The target is the small subunit of exodeoxyribonuclease 7 from Eubacteriales, or possibly one domain of it. Its site is a largely helical surface where hydrophobic side chains lie among polar and charged ones.

Target sequence: MRKPKSFEEGSASLQEVLDQLSDPATPLDKAIKLYSDAASLIAYCNETLEHAKLEMERIDLSLSSSIGHTGEEDILA

Starting minibinder, 71 residues: NPNAPLPGETDVERGVRIRKRMIKTIDAYKEATEAELAAIKAGEPPDSDARQKALKAIAELLPKILEILAQ

Backbone model:
């Protein structure tokens, strides 16, 4: 499975994979591959969200300084 | 709309409140995805409701965080 390029892409792919895994018609050999894909997508999404939490903490410290004199980095870019 | 400014609330107070909601929602998303995978592993029907609710909340909160930072 190709690595997602964004949280939005990863979460959409995860929904698709989980929907297929919940379908009782899915063949066993496909379900095994889909389970591996779901685990990888969950790891990606959770890592991306953890990074977003850290970025929000950085932004809070910047706002506590009360003055933004330079451009701020994108929180989720 | 719990993300809207509250009466008398400063931008700093709103930012803190919205950021706390985002962190909580991120944790809810992570728990929900792991619970869905665990249900499938156990041969049980997964429930996407908690994940979808958390995803919707994340999508709503991000523009508010960016709006506050632009001030």
């Amino acid at each position: 499975m190709r690595k997602p390029k964004s949280f939005e892409e990863g979460s959409a792919s995860l929904q698709e994979v989980l929907d297929q895994l919940s379908d009782p018609a899915t063949p066993l050999d496909k379900a095994i591959k889909l389970y591996s894909d779901a685990a990888s997508l969950i790891a990606y999404c959770n890592e991306t969200l953890e990074h977003a939490k850290l970025e929000m903490e950085r932004i809070d410290l910047s706002l506590s300084s009360s003055i933004g004199h330079t451009g701020e980095e994108d929180i989720l870019a | 709309n719990p993300n809207a400014p509250l009466p008398g609330e400063t931008d700093v107070e709103r930012g803190v409140r919205i950021r706390k909601r985002m962190i909580k929602t991120i944790d809810a998303y992570k728990e929900a995805t792991e619970a869905e995978l665990a249900a499938i592993k156990a041969g049980e029907p997964p429930d996407s409701d908690a994940r979808q609710k958390a995803l919707k909340a994340i999508a709503e909160l991000l523009p508010k965080i960016l709006e506050i930072l632009a001030q």

All structures and outcomes described here are model predictions, and none has been tested experimentally.

At the start, binder helix 1 runs along target Tyr35, Ile42, Leu49 and Met56, while helix 2 meets target Phe7, Ser11, Gln15 and Leu18. Each mutant is made from, and compared with, the reference, meaning the best design so far. Swapped residues always belong to the binder.

Ile26 to Glu makes predicted binding much weaker. In helix 1, Ile26 rests against target Leu49 and Lys53, whereas the mutant cannot be placed reliably. Glutamate could in principle pair with the lysine, but the cost of burying a charge beside leucine probably dominates.

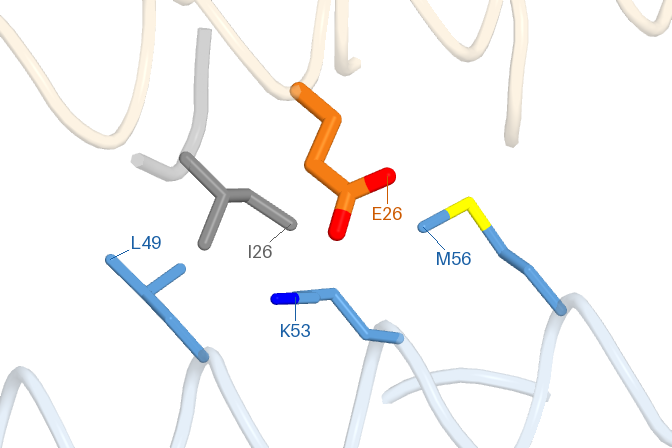
Ile26 to Glu is overlaid on the reference pose, with the old side chain gray, the new one orange, and target Leu49, Lys53 and Met56 blue. Each close-up shows one of several predicted models, with close polar atoms joined by dashes; the description keeps to bonds found in a majority of the models.

If the binder takes on Arg19 to Tyr and Ile26 to Tyr, its engagement is expected to be severely impaired. Arg19, also in helix 1, lies against target Met56 and forms a salt bridge with Asp60. No dependable complex emerges for the mutant. Lost charge pairing and crowding at position 26 may both contribute.

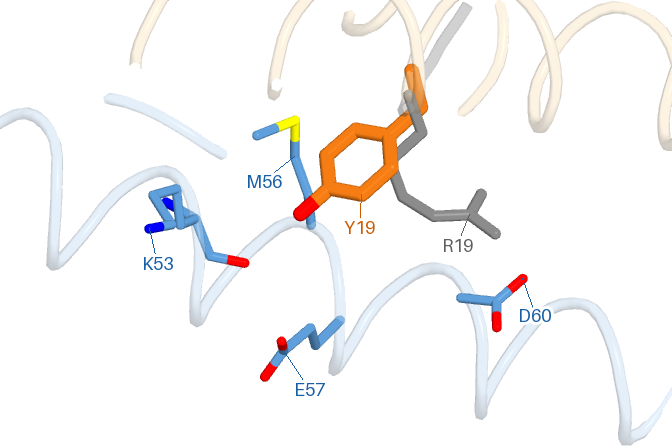
Arg19 to Tyr is overlaid on the reference pose near target Lys53, Met56, Glu57 and Asp60.

According to the model, Ile26 to Val likely diminishes binding. Valine keeps the branched, hydrophobic character but is one carbon smaller. Its pose is uncertain, so looser packing against target Leu49 and Lys53 remains an inference.

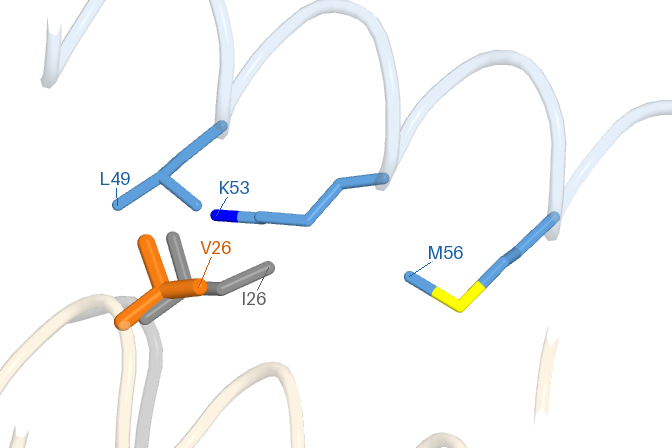
Ile26 to Val is shown with target Leu49, Lys53 and Met56.

Gln52 to Asn with Ile58 to Lys amounts to a predicted setback. In helix 2, Gln52 only grazes target Gln15, while Ile58 contacts target Phe7 and Leu49. The mutant has no reliable placement. A charge on that hydrophobic patch is a plausible cause, although neither swap is tested alone.

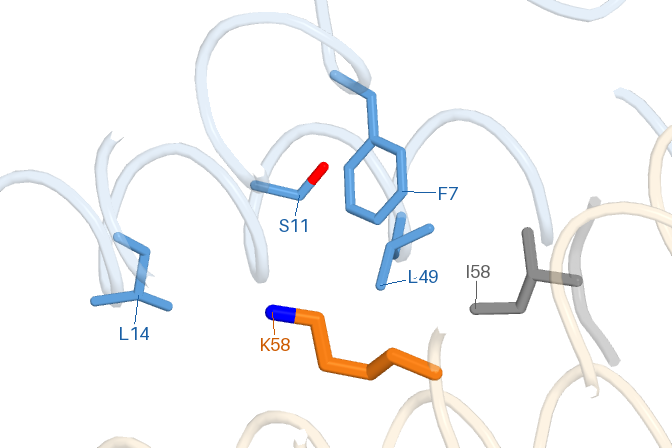
Ile58 to Lys is overlaid on the reference pose near target Phe7, Ser11, Leu14 and Leu49.

The mutant with Arg19 to Tyr alone is predicted to bind worse. Its contacts are unresolved, but a neutral ring cannot replace the salt bridge to target Asp60. The loss is smaller than when Ile26 to Tyr accompanies it, suggesting that tyrosine at position 26 adds its own penalty.

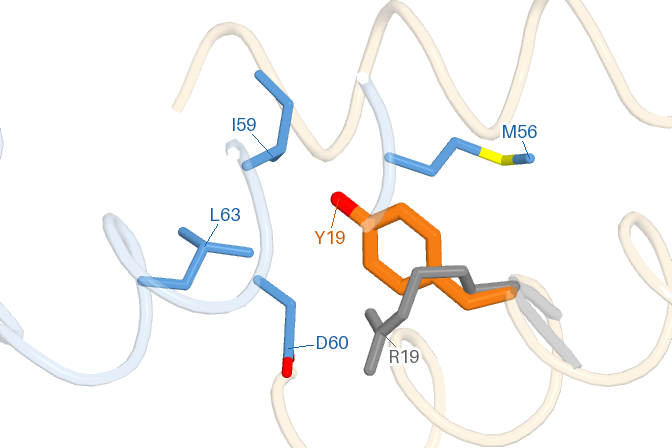
Arg19 to Tyr is overlaid on the reference pose near target Met56, Ile59, Asp60 and Leu63.

Ala59 to Lys with Leu62 to Thr makes predicted binding much stronger. In helix 2, Leu62 touches target Leu76 and Ala59 has no consistent partner. The binder shifts in the mutant, and neither new side chain holds a steady contact, so the contacts do not explain the gain. Both swaps enter the reference.

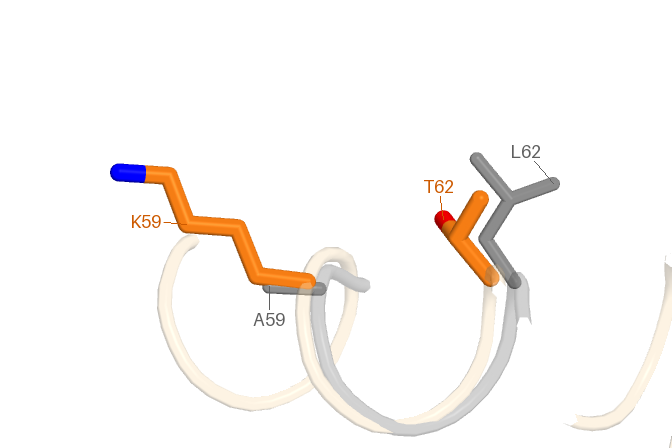
Ala59 to Lys and Leu62 to Thr are shown with the old binder overlaid on the new pose and no target residue close enough to draw.

If the binder takes on Lys53 to Glu, its modelled engagement is impaired. Neither side chain at this helix 2 position engages the target consistently. The pose moves and binder Val16 loses contact with target Asp60, so the effect may be indirect.

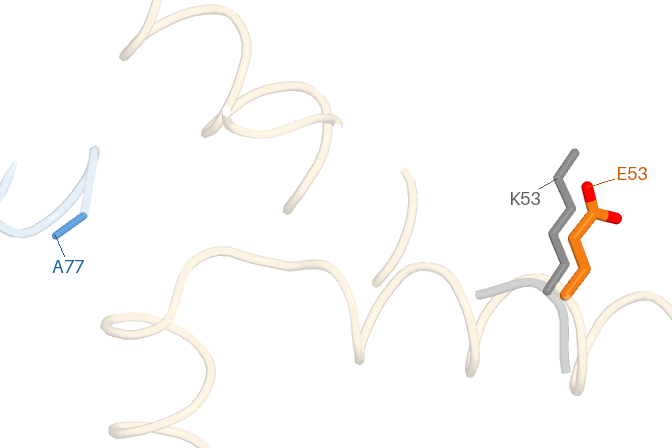
Binder Lys53 to Glu is shown with target Ala77.

The model indicates that Arg19 to Trp with Gln52 to Gly greatly diminishes binding. No trustworthy pose results. Tryptophan cannot form arginine's salt bridge to target Asp60, and glycine, though it replaces only a glancing contact with target Gln15, may destabilize helix 2.

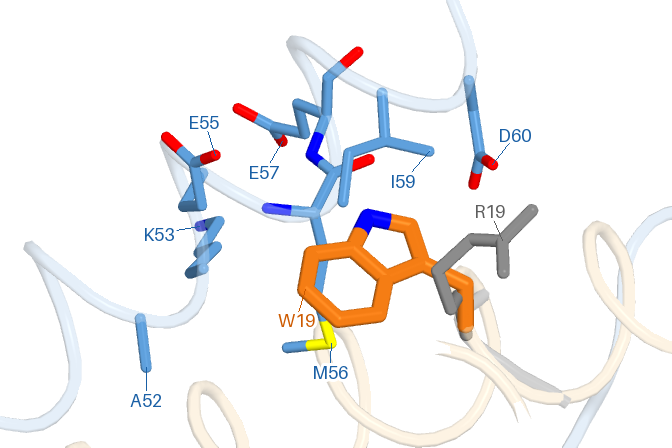
Arg19 to Trp is overlaid on the reference pose near target residues including Lys53, Met56, Ile59 and Asp60.

Tyr29 to Leu is a large predicted setback. Tyr29 in helix 1 lies against target Phe7 and Leu49, and the mutant's placement is uncertain. Hydrophobicity alone seems insufficient here, perhaps because leucine lacks the ring's reach and flat face.

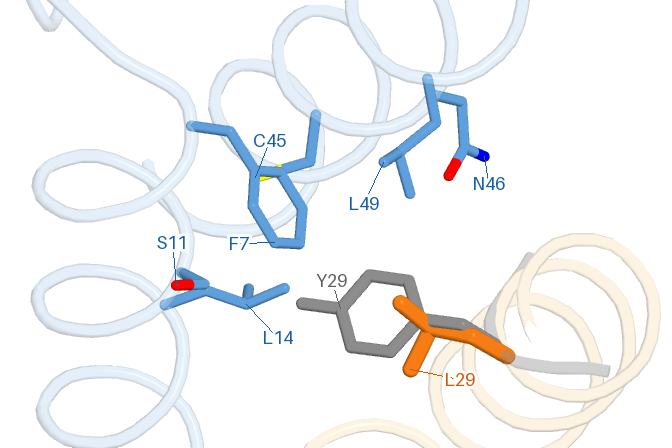
Tyr29 to Leu is overlaid on the reference pose near target residues including Phe7, Leu14 and Leu49.

The Glu36 to Tyr mutant is predicted to bind better. Glu36 in helix 1 scarcely reaches target Leu18, whereas tyrosine packs against it and hydrogen-bonds to target Ser22. A ring with a polar tip appears to suit this mixed surface. As the pose adjusts, binder Thr33 gains a hydrogen bond to target Asn46, and binder loop residues Pro46 and Asp47 meet target Pro24. Binder Thr33, Lys41 and Arg51 lose their respective contacts with target Leu14, Tyr35 and Leu18. Tyr36 joins the reference.

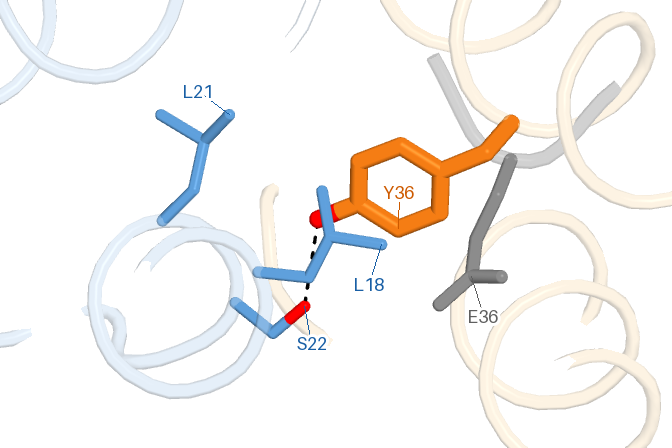
Glu36 to Tyr is shown with target Leu18, Leu21 and Ser22.

Tyr36 to Asp with Leu37 to Met makes computed binding far weaker. Aspartate still touches target Leu18 but loses the bond to Ser22. Methionine keeps leucine's contacts with target Tyr35 and Ile42 and adds Ala38 and Ala39. The shifted binder gains hydrogen bonds to target Gln15, yet releases target Pro24 and its bond to the Leu21 backbone. The new contacts apparently fail to compensate.

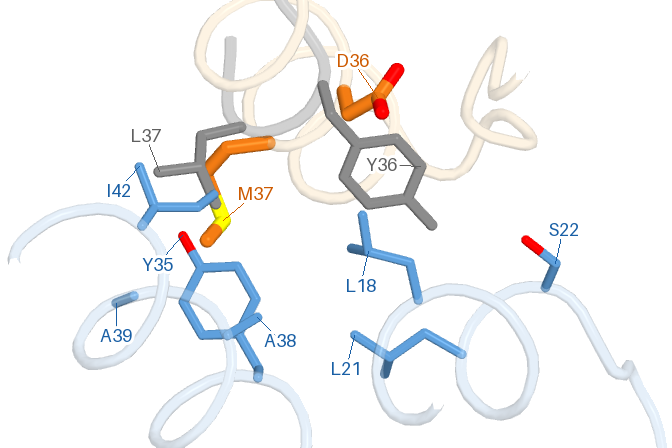
Tyr36 to Asp and Leu37 to Met are shown with target residues including Leu18, Ser22, Tyr35 and Ile42.

With Lys30 to Leu and Tyr36 to Glu, engagement is expected to be strongly impaired. In helix 1, Leu30 touches target Asn46, Leu49 and Glu50 but forfeits lysine's salt bridge to Glu50. Glu36 retains target Leu18 without bonding to Ser22. The pose shifts, and binder Thr33 loses its bond to target Asn46. Lost polar pairing at either swapped position could contribute.

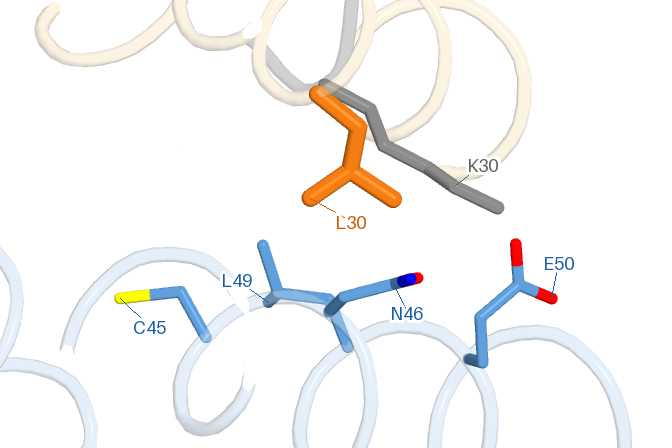
Lys30 to Leu is shown with target Cys45, Asn46, Leu49 and Glu50.

In the model, Asn3 to His with Lys59 to Pro sharply diminishes binding. Loop position 3 has no steady partner before or after. In the current reference, Lys59 lies against target Gln15 and forms a salt bridge with Asp19, while proline merely brushes Gln15. Lacking a backbone NH, proline may also distort helix 2. The Tyr36 bond to target Ser22 and the loop contacts with target Pro24 disappear.

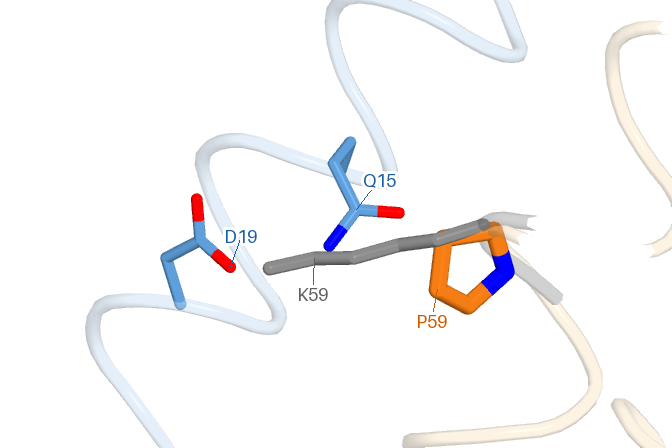
Lys59 to Pro is shown with target Gln15 and Asp19.

Lys30 to Met with Lys59 to Pro is a predicted setback. Methionine contacts target Asn46 and Leu49, and proline contacts target Gln15, but the salt bridges to target Glu50 and Asp19 are gone. Binder Tyr36 again loses its hydrogen bond and the loop releases target Pro24, which suggests a role for the shared proline without isolating it.

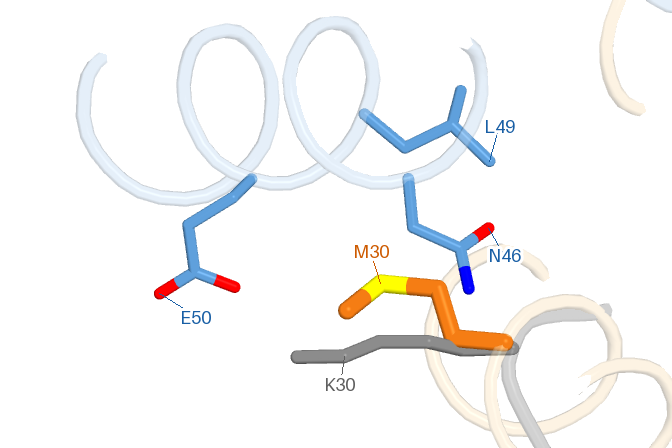
Lys30 to Met is shown with target Asn46, Leu49 and Glu50.

The Leu37 to Ile mutant is predicted to bind about as well as the reference. Both isomers sit against target Tyr35 and Ile42, suggesting that this patch tolerates either branching pattern. Leu37 is retained.

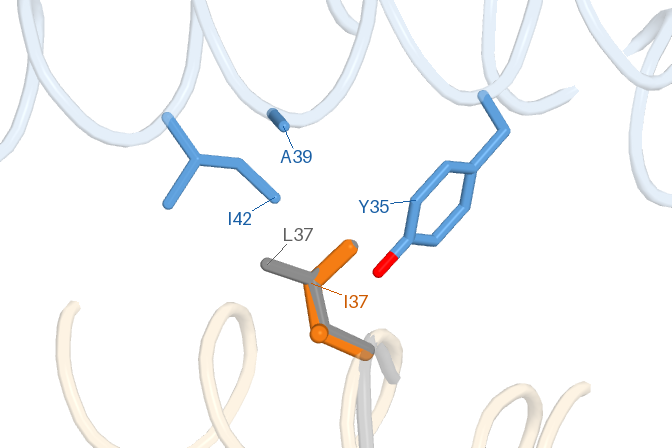
Leu37 to Ile is shown with target Tyr35, Ala39 and Ile42.

Asp27 to Gly with Arg51 to Val makes predicted binding much weaker. Asp27 in helix 1 forms a salt bridge with target Lys53, and Arg51 in helix 2 hydrogen-bonds to the backbone of target Leu21. The mutant cannot be positioned with confidence. Neither new side chain can supply these interactions, and both are less favorable in helices, so either swap may be responsible.

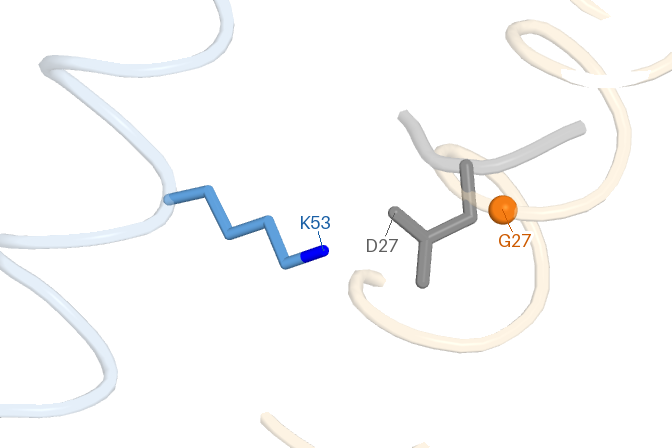
Asp27 to Gly is overlaid on the reference pose beside target Lys53.

If the binder takes on Met22 to Asn and Leu66 to Lys, its engagement is expected to be preserved. Position 22 in helix 1 still touches target Met56, and position 66 in helix 2 still touches target Phe7 and Glu8, where lysine's aliphatic stem may stand in for leucine. Binder Ile58 gains contact with target Leu18. Neither swap is carried forward.

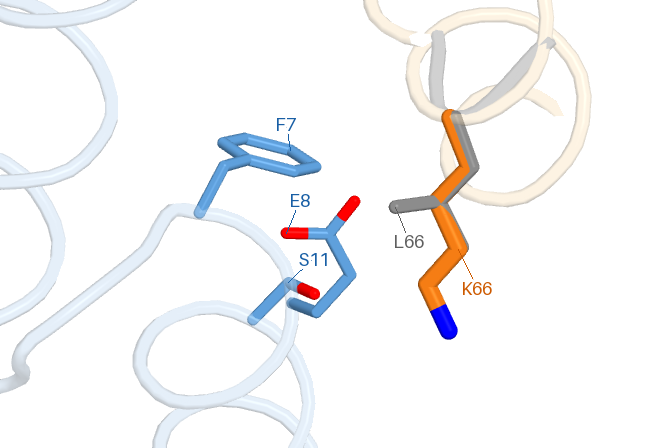
Leu66 to Lys is shown with target Phe7, Glu8 and Ser11.

The best design of the series carries Glu36 to Tyr, Ala59 to Lys and Leu62 to Thr. It has a confidently modelled interface and is predicted to bind far better than the start.

Final sequence: NPNAPLPGETDVERGVRIRKRMIKTIDAYKEATEAYLAAIKAGEPPDSDARQKALKAIKELTPKILEILAQ

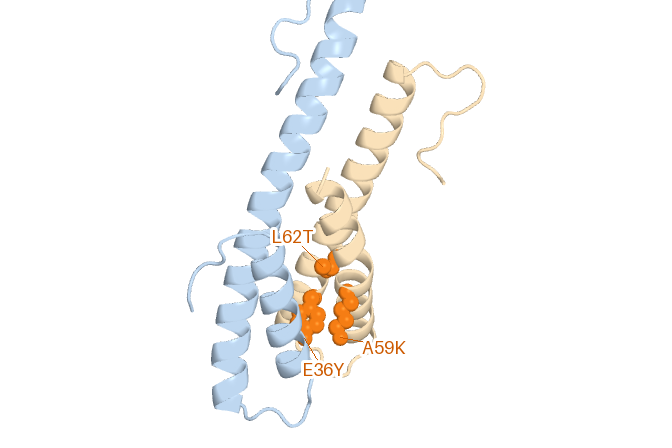
The final complex is shown with the target pale blue, the binder pale orange, and side chains that differ from the start as orange spheres.

For this target, the predictions favor a hydrophobic face on binder helix 1 with well-matched side chains: isoleucine at 26 against target Leu49 and Lys53, tyrosine at 29 against target Phe7 and Leu49, tyrosine at 36 spanning target Leu18 and Ser22, and leucine or isoleucine at 37 against target Tyr35 and Ile42. In the final pose, binder Ile65 and Leu69 also cover target Phe7 and Leu49, though neither is varied.

Around this face, the predictions favor complementary charges, with binder Arg19, Asp27, Lys30 and Lys59 opposite target Asp60, Lys53, Glu50 and Asp19, respectively. Binder Arg51 and Thr62 add hydrogen bonds to target Leu21 and Gln15. Of these polar positions, only 19 is tested alone. Binder positions 22 and 66 appear tolerant. The changes to avoid are charged, smaller or bulkier residues at 26, aromatics at 19, leucine at 29, acids at 36, and probably proline or glycine within the helices.